Redesigning a minibinder against a PilT domain protein

The starting design was a 71-residue minibinder whose two helices lay against a mostly helical surface of a PilT domain protein from Granulicella mallensis. All structures and effects described here were computed, not measured.

Target sequence: MTATSRFTVDTNILIYAVDRSDQAKHMIAEKIVRILIARRAKLPLQCLNEFYRATTRKRLLQPVEAEMIVRKYMLFTDIEAATPEDLLQAMSLHQQDNLQFFDSLLICSAIRTGCTILFSEDFQNGRTFGSLTVHNPFTMEDAELHLLLS

Starting binder sequence: GMSERLERLKRKYKELQDKVDDAQAEARAAYIAWKKGEGSKEAFDKAYRREERYLDELEEAREELFEEMFR

The two are predicted to dock like this:
């Protein structure tokens, strides 16, 4: 019996889902987001903050468009804000593993909320942090991605 | 009224979530069987397409529910 994975995403996955300039990554990101929303999966509030800022700064979306997308995520996913405990763990991880601080915070928040998978382009595929494994979805076959999303 | 419509749309959305969950479990099982040599790629492909159809239905229901919430 295969256990259902609990996954979340970094901000770049959300951006690829609205950015059609790289169609291959866009299609993969849309697939991930469709499942994320269908499951009402955990989604770090940090990702929505950065999504709004990045998409409006890049002029990918008008501010009203970005807001409506953010509101949709707020209604249909399980938003988790970082906690003081996440901050403490993130500072420790940042010091030990030479990661960017906000990446450390995202990782710690994902672990605390019970995620076992983080989809991100920016880490080595398969890198682990405790019970969390980071996967680059853009480097895997469709069937393998589907299994991880299941 | 408006409250009744909102509750109906919420129930429809939840029912579709359950159908997507069932379809995902079926597709996962078909994938595993295929890779063990106990099922076919065709059986997996069919299960995967069924899941995609329910995801399409769920997305349509989500848009209707979202519109009702922001009326």
């Amino acid at each position: 019996m295969t256990a259902t994975s609990r996954f979340t995403v970094d901000t770049n996955i959300l951006i690829y889902a609205v950015d059609r300039s790289d169609q291959a990554k866009h299609m993969i990101a849309e697939k991930i987001v469709r499942i994320l929303i269908a499951r009402r999966a955990k989604l770090p509030l940090q990702c929505l903050n950065e999504f709004y800022r990045a998409t409006t700064r890049k002029r990918l979306l008008q501010p009203v468009e970005a807001e409506m997308i953010v509101r949709k995520y707020m209604l249909f996913t399980d938003i988790e804000a970082a906690t003081p405990e996440d901050l403490l763990q993130a500072m420790s991880l940042h010091q030990q593993d030479n990661l960017q601080f906000f990446d450390s915070l995202l990782i710690c928040s994902a672990i605390r909320t019970g995620c076992t998978i983080l989809f991100s382009e920016d880490f080595q595929n398969g890198r682990t942090f405790g019970s969390l494994t980071v996967h680059n979805p853009f480097t895997m076959e469709d069937a393998e991605l589907h299994l991880l999303l299941s | 009224g408006m409250s009744e419509r909102l509750e109906r749309l919420k129930r429809k959305y939840k029912e579709l979530q359950d159908k997507v969950d069932d379809a995902q479990a079926e597709a996962r099982a078909a994938y595993i069987a295929w890779k063990k040599g106990e099922g076919s790629k065709e059986a997996f492909d069919k299960a995967y397409r069924r899941e995609e159809r329910y995801l399409d239905e769920l997305e349509e229901a989500r848009e209707e529910l979202f519109e009702e919430m922001f009326r």

The binder's first helix ran from target Phe76 past Ala38 and Arg39 to Leu147. Its second helix ran back from target Ala143 and His146, across Arg34 and Ile35, to a patch formed by Met68, Arg71, Lys72, Leu75 and Phe76. Each step below made one or two replacements in the binder and was compared with the running best, initially the starting design.

Step 1. The pair p.Tyr13Lys and p.Gln24Met underperformed in silico. Lys13 still lay against target Phe76, but without tyrosine's aromatic ring, while Met24 traded a hydrogen bond to target Arg39 for packing against Ile35 and Arg39. Binder Leu65 also lost touch with target Phe76, and binder Phe66 with target Leu75. Loosening around this hydrophobic patch may explain the result, though the step could not separate the two replacements.

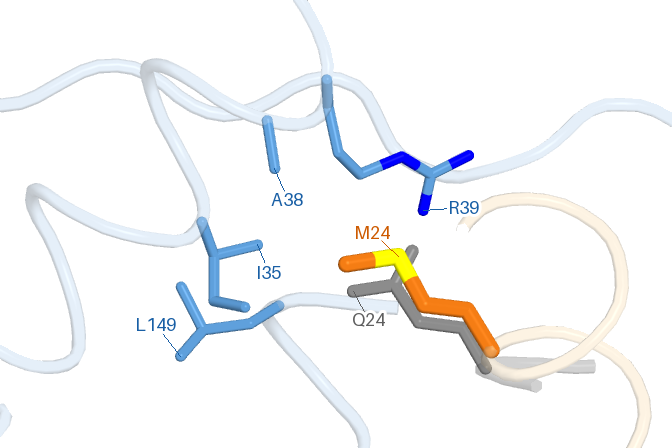
The p.Gln24Met replacement near target Ile35, Ala38, Arg39 and Leu149, with the old side chain in gray, the new one in orange and target residues in blue. Each close-up shows one of several predicted models, with close polar atoms joined by dashes; only those that persist from model to model count as bonds in the text.

Step 2. Together, p.Leu65Phe and p.Phe66His were predicted to be severely damaging. Leu65 had rested on target Phe76, and Phe66 had spanned target Met68, Arg71, Lys72, Leu75 and Phe76. The variant could not be placed reliably, so its contacts were unknown. A bulkier residue at 65, a more polar ring at 66, or both may have suited this patch poorly.

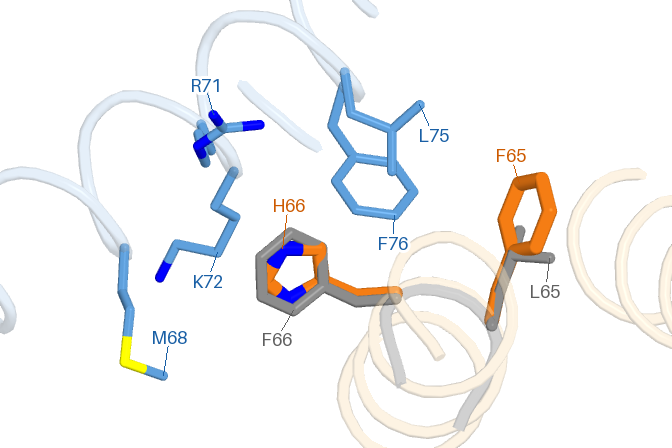
The p.Leu65Phe and p.Phe66His replacements with target Met68, Arg71, Lys72, Leu75 and Phe76.

Step 3. Combining p.Gln17Trp with p.Glu63Gln was predicted to destabilize the complex greatly. Gln17 had hydrogen-bonded to the backbone of target Ala38, and Glu63 had formed a salt bridge with target Lys72. No trustworthy arrangement emerged for the variant. Tryptophan is much larger than glutamine, and glutamine lacks glutamate's charge, so either replacement could have been responsible.

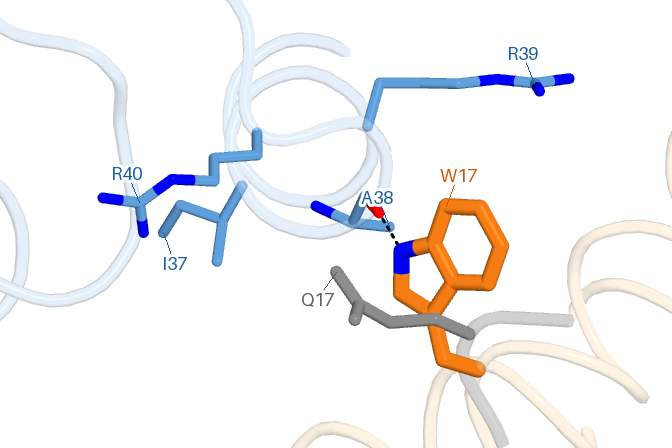
The p.Gln17Trp replacement beside target Ile37, Ala38, Arg39 and Arg40.

Step 4. A design carrying p.Ala29Val and p.Arg62Val underperformed the running best in silico. Position 29 had no consistent contact with the target before or after. Arg62 had reached both target Ile37 and Phe76, whereas the shorter valine met only Phe76. That made position 62 the likelier cause, and a new contact between binder Phe44 and target His146 did not compensate.

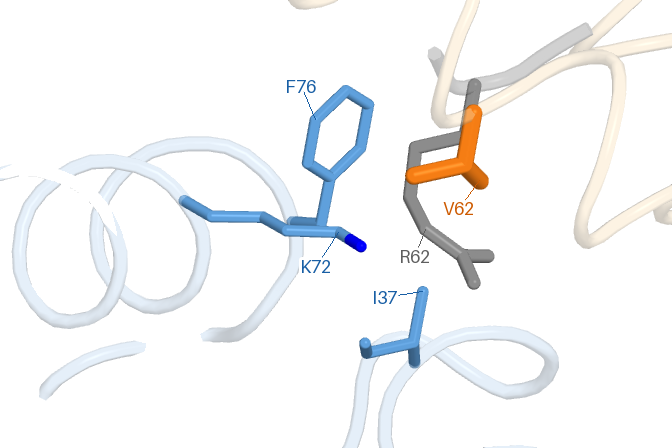
The p.Arg62Val replacement with target Ile37, Lys72 and Phe76.

Step 5. On its own, p.Gln24Met was predicted to stabilize the complex, and this variant became the running best. Methionine gave up the hydrogen bond to target Arg39 but nestled against Ile35, Arg39 and Ser150, suggesting that a flexible nonpolar chain suited this site better than an amide. Binder Arg28 also gained a hydrogen bond to the backbone of target Leu147, and binder Phe70 reached target Met68. In hindsight, Lys13 was the probable liability in step 1.

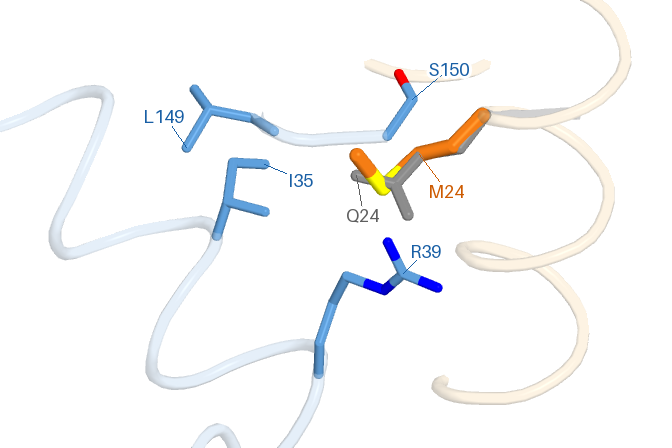
The p.Gln24Met replacement among target Ile35, Arg39, Leu149 and Ser150.

Step 6. The replacement p.Asp21Asn was predicted to be tolerated but brought no gain, so it was not kept. Aspartate and asparagine alike only grazed target Arg39, which may be why removing the charge mattered little.

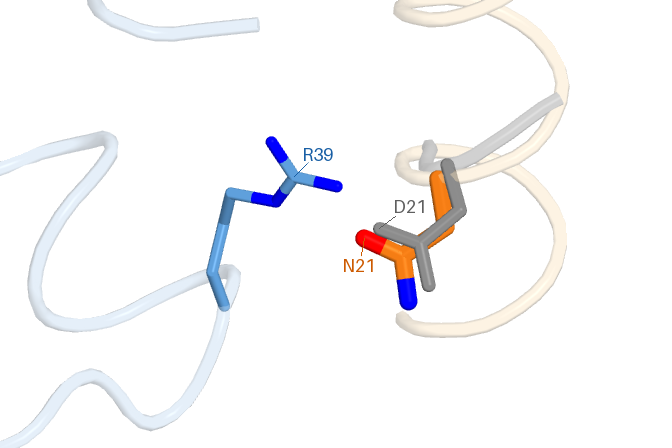
The p.Asp21Asn replacement near target Arg39.

Step 7. Tested alone, p.Ala29Val was neutral in silico and was left behind. Neither side chain engaged the target consistently, and the backbone hydrogen bond from binder Arg28 to target Leu147 disappeared without evident cost. This supported attributing the setback in step 4 to Val62.

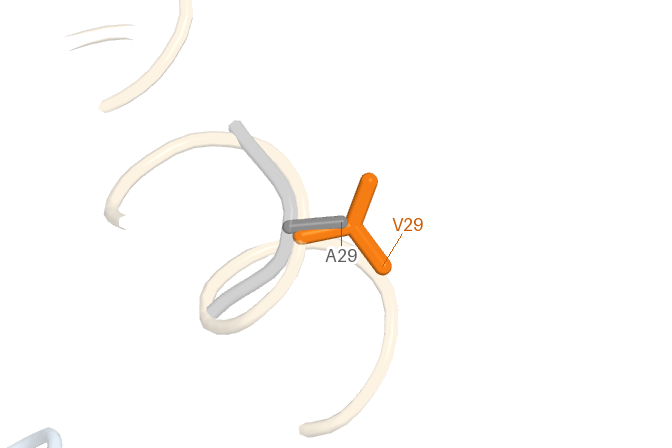
The p.Ala29Val replacement, with no target residue near enough to be drawn.

Step 8. With p.Ile32Leu and p.Asp56Ala, the design performed about as well in silico as the running best, which stayed in place. Leucine preserved the nonpolar contact with target Leu147. Alanine gave up a salt bridge with target Arg34 and scarcely reached that residue. The bridge may have been dispensable because binder Glu59 also paired with Arg34.

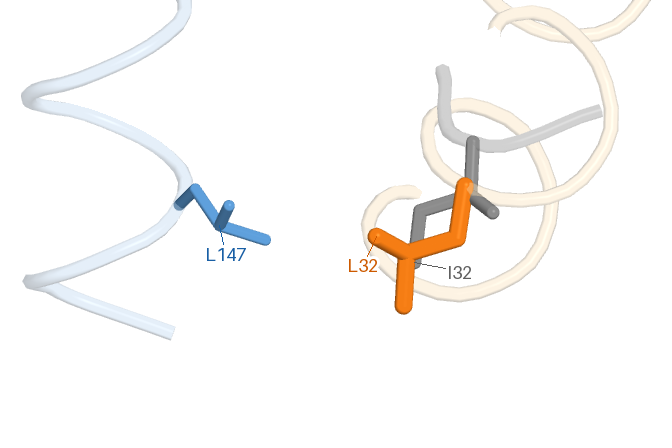
The p.Ile32Leu replacement next to target Leu147.

Step 9. The replacement p.Leu65Tyr was predicted to be damaging. Tyrosine touched target Leu75 as well as Phe76, but binder Phe66 lost its own contact with Leu75. Farther away, binder Met24 and Arg28 parted from target Ser150 and Thr2, respectively. The larger ring may have crowded its neighbor and shifted the binder, so reaching more of the target was not itself a benefit.

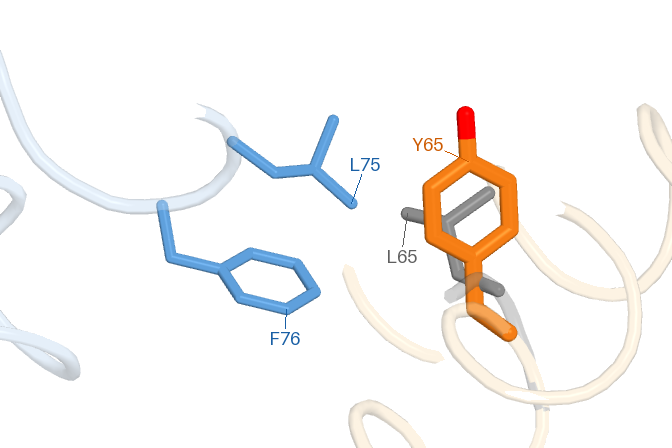
The p.Leu65Tyr replacement against target Leu75 and Phe76.

Step 10. The combination of p.Glu52Tyr and p.Phe66Trp was predicted to be tolerated, leaving the running best unchanged. Tyr52 lay against target Arg34, which glutamate had only brushed. Trp66 covered target Met68, Arg71, Lys72 and Leu75 but missed Phe76, and binder Phe70 lost its contacts with target Met68 and Arg71. Another large aromatic residue apparently fitted at 66, although gains and losses may have canceled.

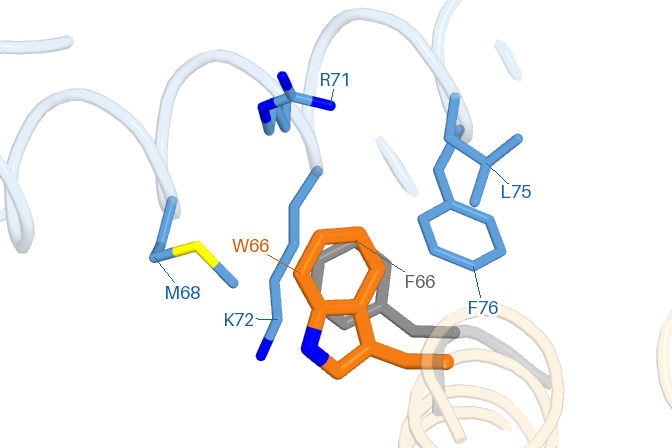
The p.Phe66Trp replacement with target Met68, Arg71, Lys72, Leu75 and Phe76.

Step 11. The variant with p.Glu52Leu and p.Leu58Arg underperformed by a wide margin in silico. Glu52 had been at the fringe of target Arg34, while Leu58 had sat against target Ala38. The variant's position on the target was too uncertain to interpret. One plausible cause was the long, positive arginine at a nonpolar contact near target Arg34 and Arg39, but neither replacement was tested alone.

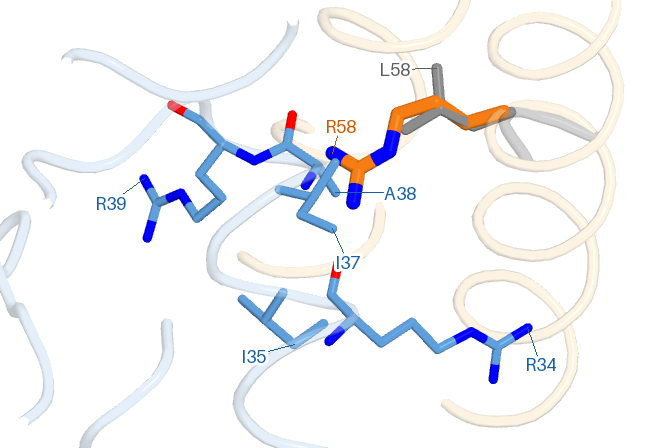
The p.Leu58Arg replacement, overlaid on the earlier design's pose, with target Arg34, Ile35, Ile37, Ala38 and Arg39.

Step 12. Introducing p.Arg62Thr was predicted to destabilize the complex. Like valine in step 4, threonine kept the contact with target Phe76 and lost the one with Ile37. Both are short, beta-branched and less comfortable in a helix than arginine, so reach, charge or helix stability could have been at fault.

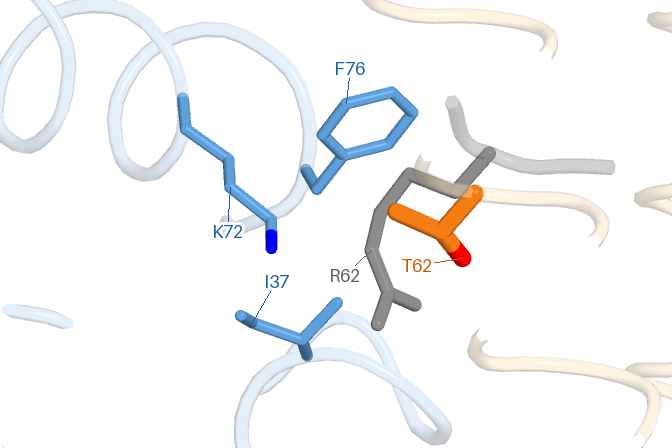
The p.Arg62Thr replacement with target Ile37, Lys72 and Phe76.

Step 13. The replacement p.Phe70Tyr made no clear difference in silico and was not retained. Phenylalanine had touched target Met68 and Arg71, and tyrosine touched Arg71 and Leu75. This position near the binder's end seemed to have room for a hydroxyl group.

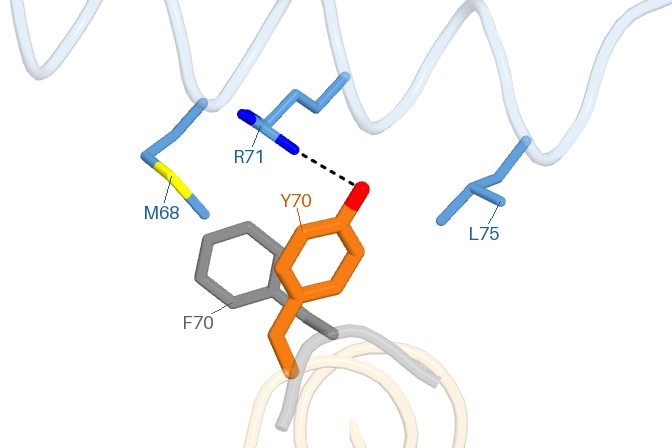
The p.Phe70Tyr replacement near target Met68, Arg71 and Leu75.

Step 14. The replacement p.Arg62Lys was predicted to be tolerated, and the running best kept its arginine. Lysine stayed against target Phe76 but lost Ile37, and the salt bridge from binder Glu59 to target Arg34 also lapsed. Losing Ile37 therefore could not by itself explain the valine and threonine results. A long, positive, helix-friendly side chain seemed to matter more.

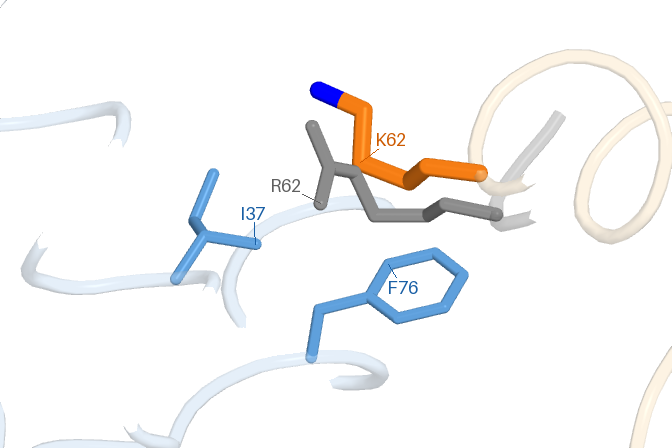
The p.Arg62Lys replacement beside target Ile37 and Phe76.

Step 15. Pairing p.Glu59Asp with p.Arg62Val was predicted to be damaging. Asp59 maintained the salt bridge with target Arg34 and also packed against it, and this time Val62 touched both target Ile37 and Phe76. These contacts did not explain the decline, but the earlier results with short residues at 62 pointed toward valine.

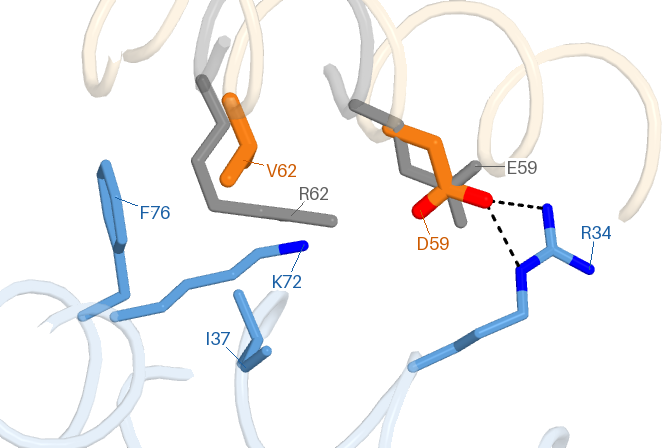
The p.Glu59Asp and p.Arg62Val replacements with target Arg34, Ile37, Lys72 and Phe76.

Step 16. The design with p.Tyr48Arg and p.Phe70Met outperformed the running best in silico and took its place. Arg48 preserved tyrosine's packing against target His146 and added a salt bridge with Asp142. Met70 met target Met68 and Arg71, as phenylalanine had. The new charge pair was an appealing explanation, but the gain could be credited only to both replacements together.

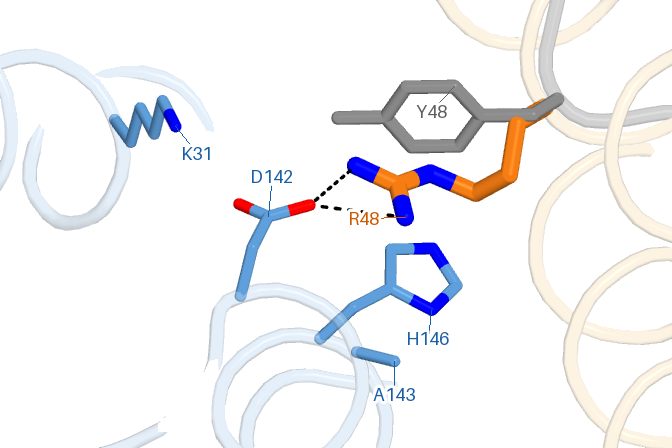
The p.Tyr48Arg replacement with target Lys31, Asp142, Ala143 and His146.

Step 17. The replacement p.Phe66Asp was predicted to destabilize the complex severely. Phenylalanine had covered the patch from target Met68 to Phe76, whereas aspartate made only a glancing contact with Leu75. Binder Glu63 lost its salt bridge with target Lys72, and binder Arg62 left target Ile37 and came close to the like-charged Lys72. Although target Arg71 and Lys72 are positive, they apparently served here as nonpolar surface, through the carbon portions of their side chains.

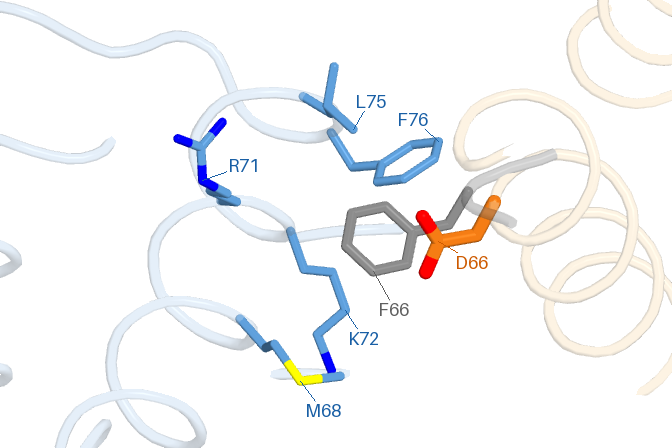
The p.Phe66Asp replacement facing target Met68, Arg71, Lys72, Leu75 and Phe76.

Step 18. Together, p.Phe44Tyr and p.Glu59Asp were predicted to be advantageous, and both entered the running best. Tyr44 rested on target Ala143 as phenylalanine had, and Asp59 retained the salt bridge with target Arg34. The unchanged contacts offered no explanation for the gain, and neither replacement was isolated. The result did strengthen the case against Val62 in step 15.

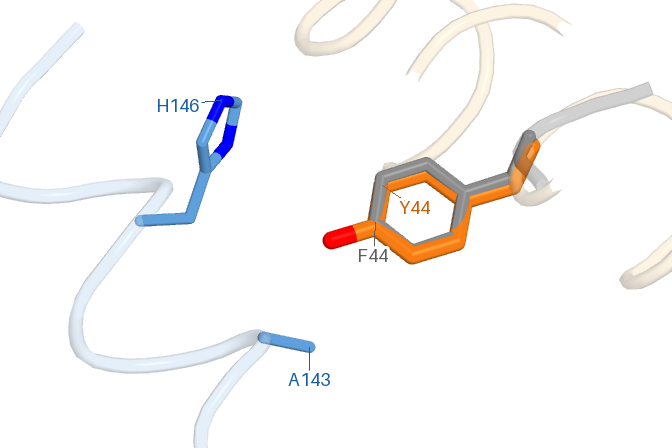
The p.Phe44Tyr replacement near target Ala143 and His146.

Step 19. With p.Tyr13Met, the design underperformed in silico. Methionine still touched target Phe76, and binder Asp59 gained packing against target Arg34, so lost contacts did not account for the result. Together with Lys13 in step 1, it suggested that Phe76 was better matched by an aromatic ring than by a flexible chain.

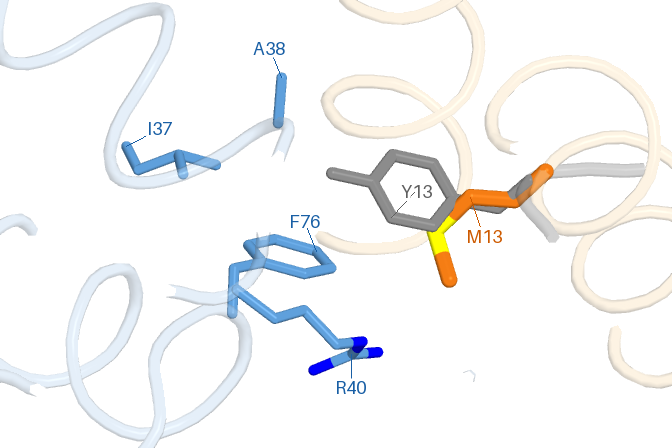
The p.Tyr13Met replacement with target Ile37, Ala38, Arg40 and Phe76.

The best design overall came from step 18 and carried p.Gln24Met, p.Phe44Tyr, p.Tyr48Arg, p.Glu59Asp and p.Phe70Met. It far outperformed the starting design in silico, and its interface was predicted with confidence.

Final binder sequence: GMSERLERLKRKYKELQDKVDDAMAEARAAYIAWKKGEGSKEAYDKARRREERYLDELDEAREELFEEMMR

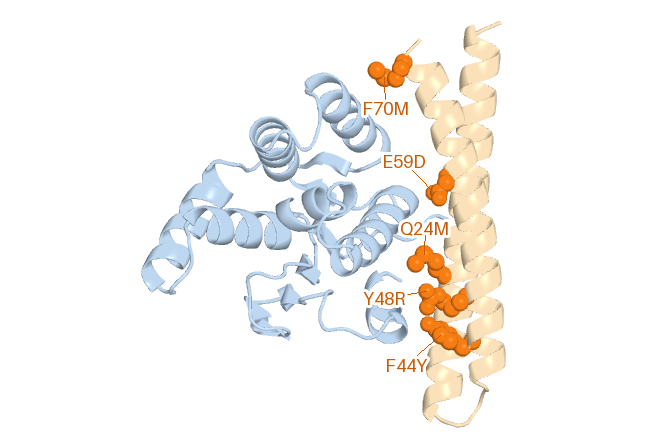
The whole final complex, with the target in pale blue, the binder in pale orange and the side chains that differ from the start as orange spheres.

The predictions favor a binder that covers the target's Leu75 and Phe76 patch well. That means a large aromatic residue at binder position 66, tyrosine at 13, leucine in preference to tyrosine at 65, and arginine or lysine at 62. They also favor methionine at binder position 24, against target Ile35 and Arg39. Binder Arg48 opposite target Asp142, Met70 opposite target Met68, Tyr44 on target Ala143 and Asp59 opposite target Arg34 are supported as parts of paired replacements. Acidic binder residues complement target Arg34, though not every such bridge appeared necessary, and binder positions 21, 29, 32 and 70 accepted modest changes.

The predictions argue against a small charged residue at binder position 66, short beta-branched residues at 62 and flexible chains at 13. Binder Gln17, Leu58 and Glu63 are also prudent to keep, since each was replaced only in a pair that was predicted to be severely damaging.